Designing a minibinder against a mycothiol maleylpyruvate isomerase domain

A tryptophan, set in a helix near tyrosine, isoleucine and histidine side chains, marks this site on the N-terminal domain of a bacterial mycothiol maleylpyruvate isomerase. All structures and binding effects described here are predicted, not measured.

Target sequence: MNKAELLKRLAENRDQLNVLLEGVPEEELIKPGAYGEWSVKDVLEHISRWESELIKVLYQAAQGAEPESEVFNPEYLKVNDVWFQESKDRPLERVMDDFQSARKQLIRRMTDFPEKQLTTPGVYPWMKKHALIVLLKDIALEHEEEHLEGLKTWRAALKS

Starting binder sequence: EETYEEVAQKLARIAERYGSDPELRRDLRAFLETDDPDEAYRLAKKIARKLYRSMMRQGASNEERYEALRLAQRIARLLARLDDDFFPYAPII

Predicted structure:
């Protein structure tokens, strides 16, 4: 997968997610239970938090630094719960703004990142033998795809 | 202390109970057969993600749903102790 293919897939999936939420009343978006004990708002915040971590990784790598990010924390379930507890009372409007802004910033950082540095394995010692694009594929693309499938199920049940 | 094999078998048993998807069955077989730690972890994450969704649809408790994810984290830690080149990067959910 190259940068252009990844960007295309990210755009396509985000368009589906945005369409899925069109016209849904605020009370349904903040109601717990859409994804386990999380509301739709909580899922959007969760996605945004992980995208913000990727933005940090890309920025620090471009500066020649070893990134400090929860992306490298194997205790991700604890990280998720901490972020949920911190954010569960954030207003929907703020969460939605951050959701859209984080994606725009991620796209800008990816666009500006040199293709060879992103796709060549072993360029960054802290990625071991993996190319940096592997993080973007897993944490931005595939992660959002899994939540999108869950949100489709939730949206279908909402009609009753 | 649990071995890699014991943790892998626990994940497999959950997948057999909650997973009926043919792709999940194929991924589980590949996971159990691979000797590549990067492939093993990639497949464990993929399996755990699908199981979390399936268990949620079937009304499993939070504890039950998180069991598959915790097993994937444990696999990552066990693989990291066994392979200096292994890179256990972040979050499944």

The 93-residue binder meets the target through helix 3, helix 4 and its tail, a C-terminal loop. Every substitution is in the binder, and each candidate is made from, and compared with, the best design so far.

Q: What does F87Q do in the tail?

A: Computed binding is essentially unchanged, and Phe87 stays. Glutamine still rests against target Phe72, Met127 and Lys128, trading contact with His130 for a hydrogen bond to the Trp126 backbone. An aromatic ring seems optional here.

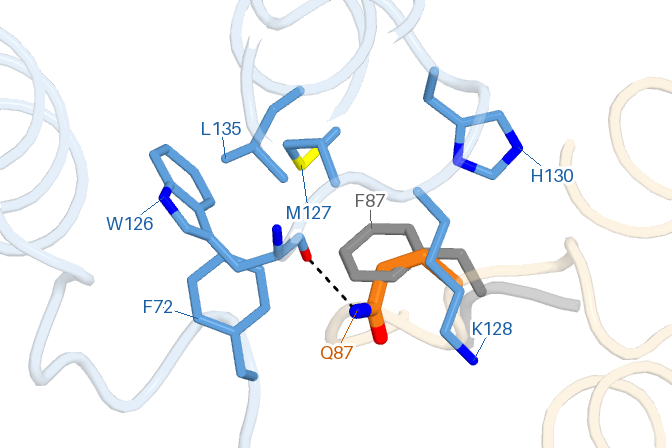
F87Q near target Phe72, Trp126 and Met127, with the old side chain gray, the new one orange and target residues blue. Throughout, dashed lines are the polar contacts of just the one model drawn; the description keeps to bonds found in a majority of the models.

Q: How does D38Y+Y52F+F87P+A90G fare, spanning helix 3 and the tail?

A: It is a far poorer predicted binder. The original residues touch target His130, Tyr35, Phe72 and Val71, respectively. The candidate cannot be placed reliably, so contacts cannot identify the cause.

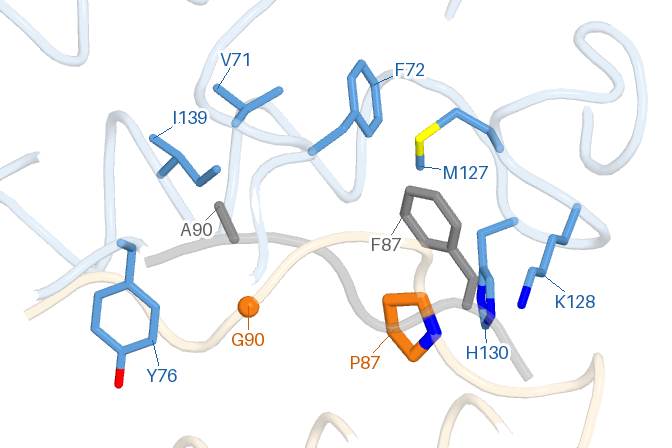
F87P+A90G near target Val71, Phe72 and Met127.

Q: What about M56H+Y66R+P88F+A90G, across both helices and the tail?

A: Computed binding goes up sharply, and all four substitutions are carried forward. Binder Tyr66 only grazes target Leu77, whereas Arg66 forms a salt bridge with target Asp81. His56 gives up methionine's contacts with target Tyr35 and Gly36, Gly90 loses a backbone hydrogen bond to target Val71, and position 88 has no lasting partner either way. The new charge pair is a plausible cause, but it is not tested alone.

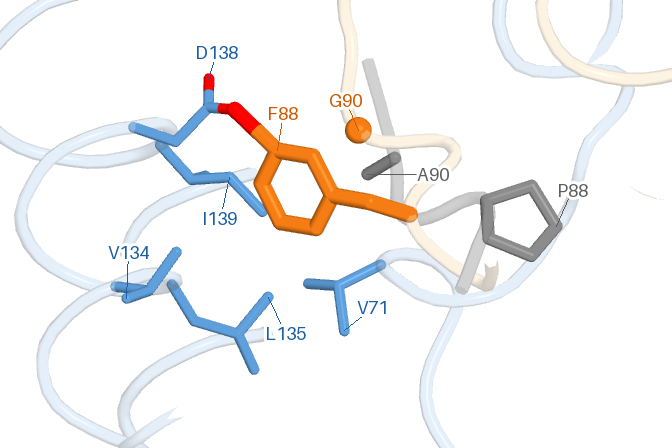
P88F+A90G near target Val71 and Ile139.

Q: What follows from P91E in the tail?

A: It is expected to reduce affinity greatly. Binder Pro91 nestles among target Trp50, Tyr76, Ile139 and His143, while the glutamate candidate has no dependable bound structure. This largely aromatic pocket probably accommodates a charge poorly.

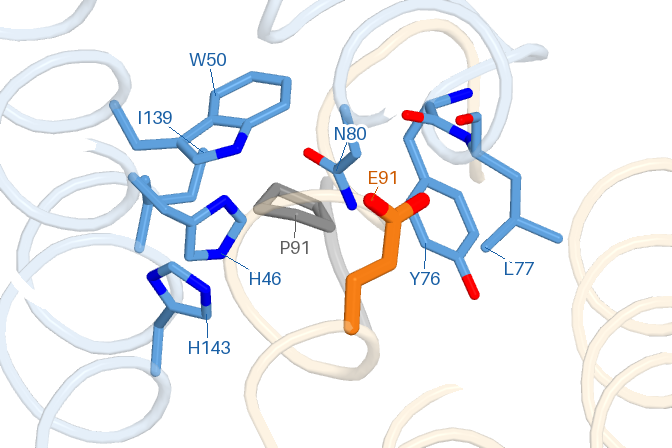
P91E, overlaid on the earlier design's pose, near target Trp50, Tyr76 and Ile139.

Q: And L69M+R70F+Q73R+Y89F, in helix 4 and the tail?

A: Computed binding falls steeply. Arg73 pairs with target Glu75 but lacks glutamine's hydrogen bonds to the target backbone at Tyr76 and Leu77, and positions 69 and 70 loosen their contact with that leucine. These losses may outweigh Phe89's new packing against target Leu135 and Asp138.

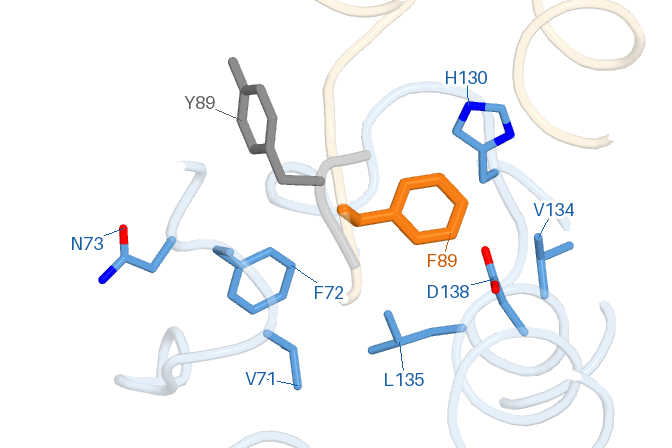
Y89F near target Leu135 and Asp138.

Q: What does N62R do in helix 4?

A: It gives a better predicted binder and becomes the best design so far. Asparagine simply lies against target Glu37. Arginine keeps that contact and forms salt bridges with both Glu37 and Asp81, so its length and positive charge appear to suit this acidic patch. Binder Arg65 also gains a bridge to target Glu37.

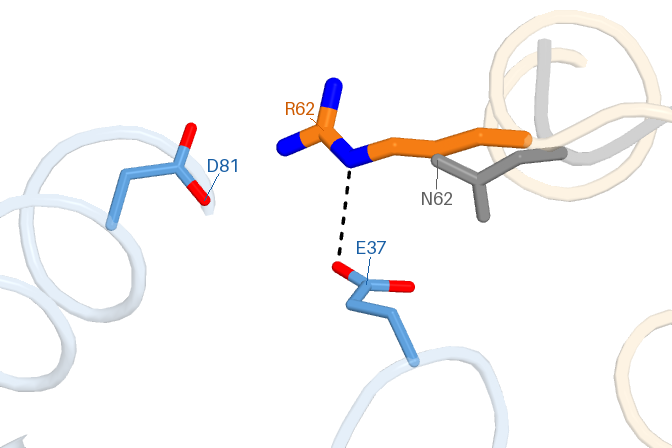
N62R near target Glu37 and Asp81.

Q: How does K45D in helix 3 compare?

A: A large loss of affinity is expected. Binder Lys45 forms a salt bridge with target Asp138. The candidate's placement is uncertain, but aspartate would probably turn that attraction into repulsion.

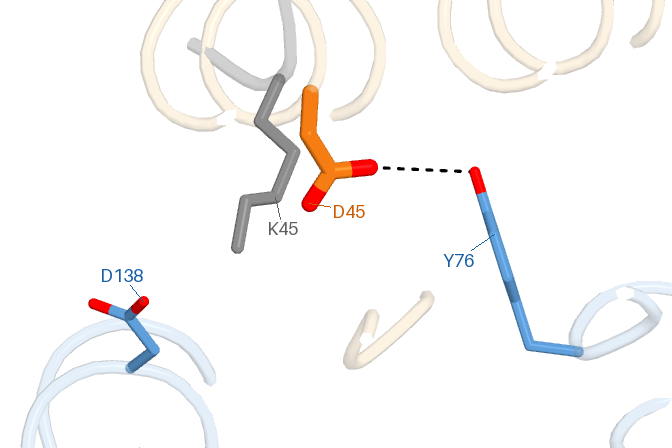
K45D near target Tyr76 and Asp138.

Q: What happens with I92E in the tail?

A: Computed binding goes down sharply. Isoleucine lies against target Tyr76, whereas glutamate shifts to target Trp50 and His143, hydrogen bonding to the latter through its own backbone. Partly burying a charge may cost more than that bond returns.

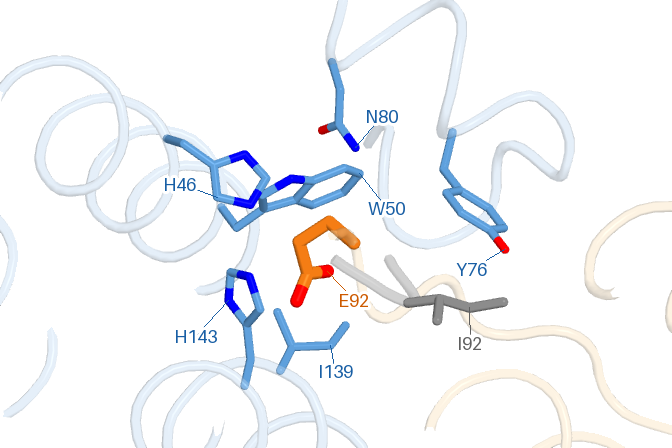
I92E near target Trp50, Tyr76 and His143.

Q: What of R57I+Q73L+F88V+G90M, across both helices and the tail?

A: This is a much poorer predicted binder. Leu73 cannot reproduce glutamine's hydrogen bonds to target Pro74 and Glu75. Val88 leaves target Asn73, Pro74 and Tyr76, which Phe88 touches in the best design so far. Met90 occupies that surface but lacks the backbone bond glycine now makes to target Val71. Ile57 loses only a faint contact with target Thr153. The missing hydrogen bonds may matter most.

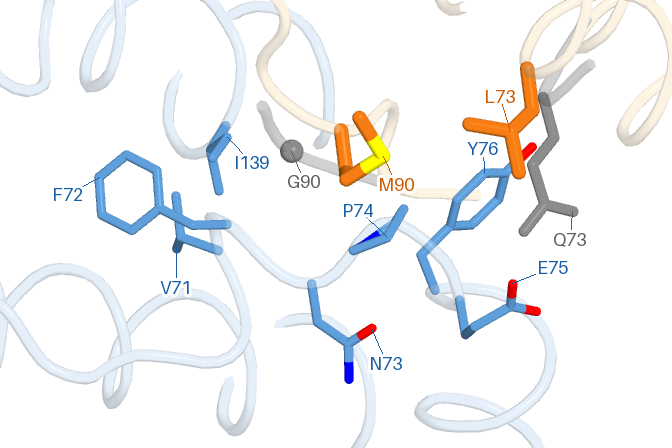
Q73L+G90M near target Val71, Pro74 and Glu75.

Q: How does D38Y+H56N+R62A+I92Y fare, in the same three segments?

A: It is expected to reduce affinity substantially. Tyr38 loses aspartate's salt bridge to target Lys129, Ala62 loses the bridges to target Glu37 and Asp81, and Asn56 drops a hydrogen bond to the target's Gly33 backbone. Tyr92 still meets target Tyr76, so the lost polar contacts are the likelier explanation.

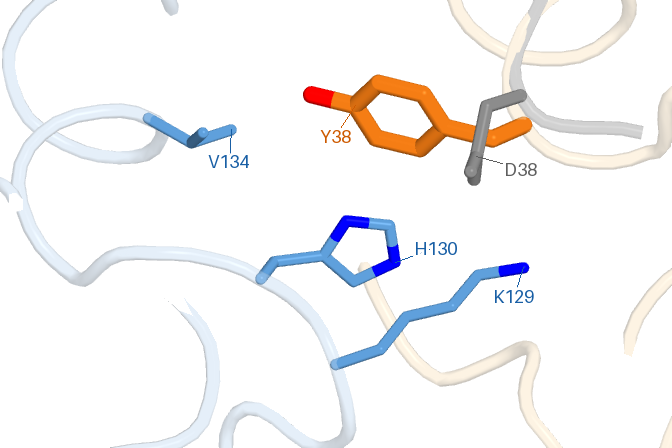
D38Y near target Lys129 and His130.

Q: What does D38S+R65Q+R66Q+Y89R do, again in the helices and tail?

A: Computed binding drops a long way. Binder positions 38, 65 and 66 lose salt bridges to target Lys129, Glu37 and Asp81, respectively. Arg89 exchanges some of tyrosine's packing for a bridge to target Asp138, apparently too little to compensate.

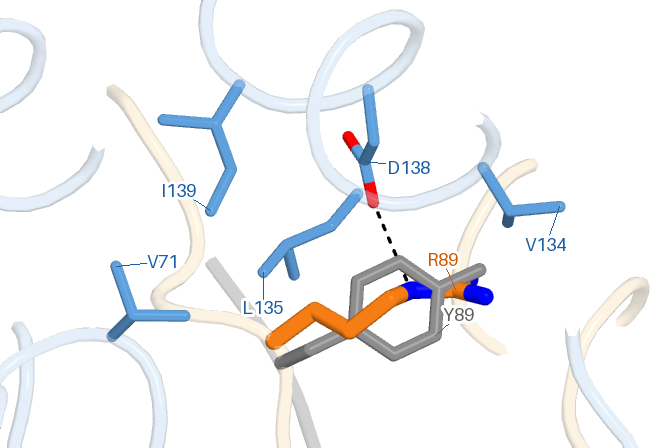
Y89R near target Val134, Leu135 and Asp138.

Q: And Y52F+H56M+I92Y+I93A, in helix 3 and the tail?

A: The result is a far poorer predicted binder, with no trustworthy arrangement on the target. Beforehand, binder Tyr52 and Ile93 both touch target Tyr35, His56 bonds to target Gly33, and Ile92 meets target Tyr76. Shortening Ile93 could remove useful packing, but the four effects cannot be separated.

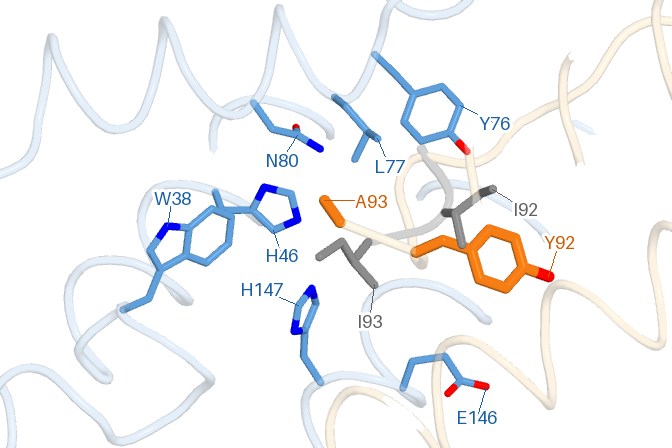
I92Y+I93A near target Tyr76, Asn80 and His147.

Q: What does P91S do in the tail?

A: Computed binding goes down greatly. Proline's seat beside target Trp50 and Ile139 gives way to an uncertain complex. Since small, neutral serine also fares badly, charge alone cannot explain this position. Proline's nonpolar ring or its backbone rigidity probably matters.

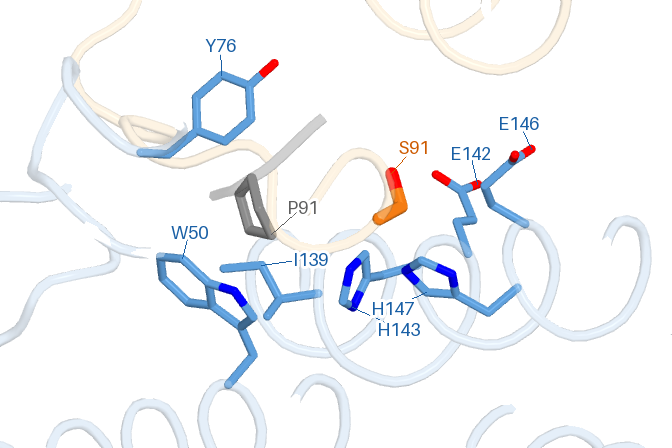
P91S, overlaid on the earlier design's pose, near target Trp50, Ile139 and His143.

Q: How does the tail substitution F87P behave alone?

A: It is expected to reduce affinity markedly. Proline keeps contact with target Met127, Lys128 and His130 but loses Phe72, which both phenylalanine and glutamine reach. Binder Asp84 also loses its backbone bond to target Lys128, suggesting that proline reshapes the loop.

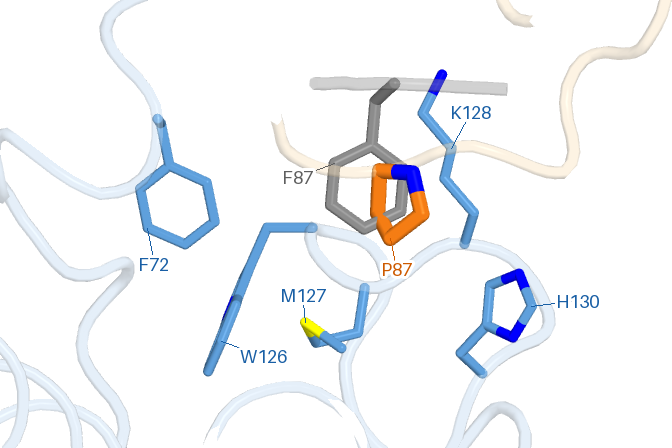
F87P near target Phe72, Met127 and Lys128.

Q: What about R49K+Y52F+R70Q+F86H, across both helices and the tail?

A: It is a much poorer predicted binder, and no convincing complex emerges. Before the change, Arg49 rests on target Glu146 and Tyr52 on target Tyr35 and Gly36, while Arg70 and Phe86 only skim the target. Every candidate containing Y52F fares badly, but none isolates it.

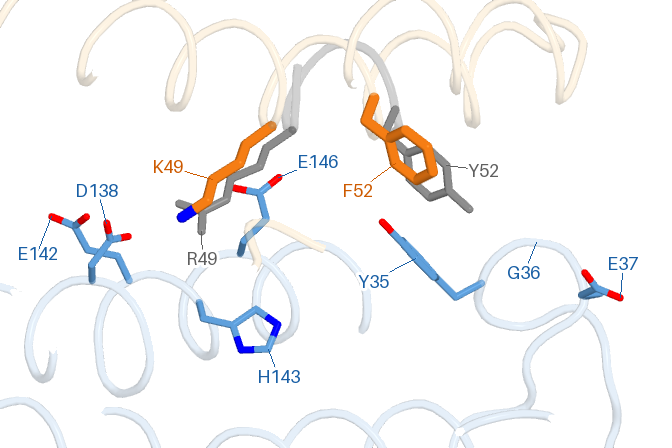
R49K+Y52F near target Tyr35, Gly36 and Glu146.

Q: What follows from R62T in helix 4?

A: Computed binding goes down. Threonine touches and hydrogen bonds to target Glu37, but arginine's salt bridges to Glu37 and Asp81 are gone. As with asparagine, a short, neutral side chain seems to make less of this patch.

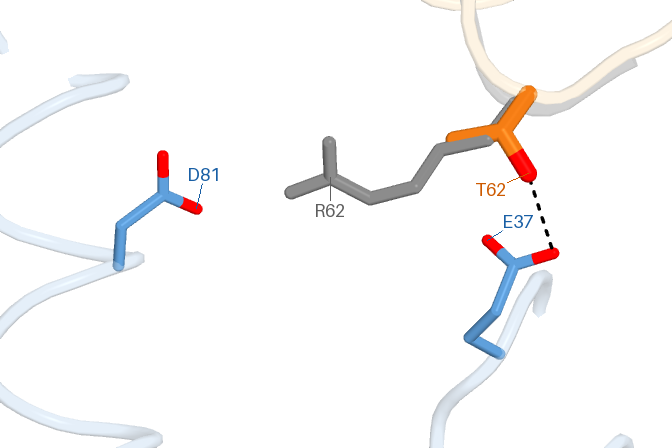
R62T near target Glu37 and Asp81.

The best design overall carries M56H+N62R+Y66R+P88F+A90G. It is a far better predicted binder than the starting design, and its interface is modelled with confidence.

Final binder sequence: EETYEEVAQKLARIAERYGSDPELRRDLRAFLETDDPDEAYRLAKKIARKLYRSMHRQGASREERREALRLAQRIARLLARLDDDFFFYGPII

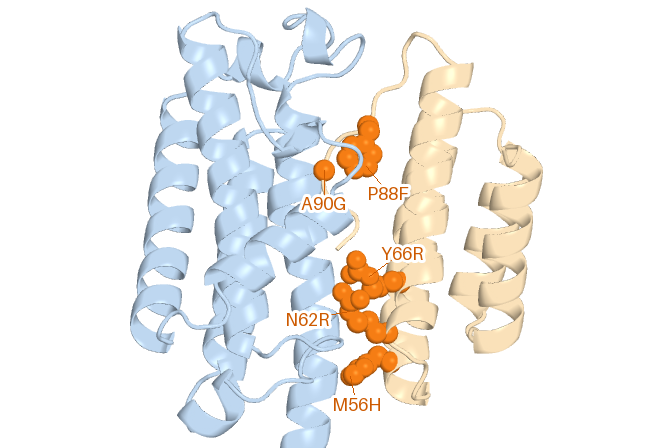
The whole final complex, with the target pale blue, the binder pale orange and side chains that differ from the start as orange spheres.

On the binder's helices, the predictions favor charges that complement the target. The clearest cases are arginine at 62, reaching target Glu37 and Asp81, and lysine at 45, facing target Asp138. Combined substitutions lend less direct support to arginines at 65 and 66, aspartate at 38, tyrosine at 52 and a hydrogen-bonding glutamine at 73.

In the tail, they favor proline at 91 against target Trp50, nonpolar isoleucine at 92, and a side chain at 87 long enough to reach target Phe72. They argue against acidic residues at 45, 91 or 92, serine at 91, proline at 87, and short, neutral side chains at 62.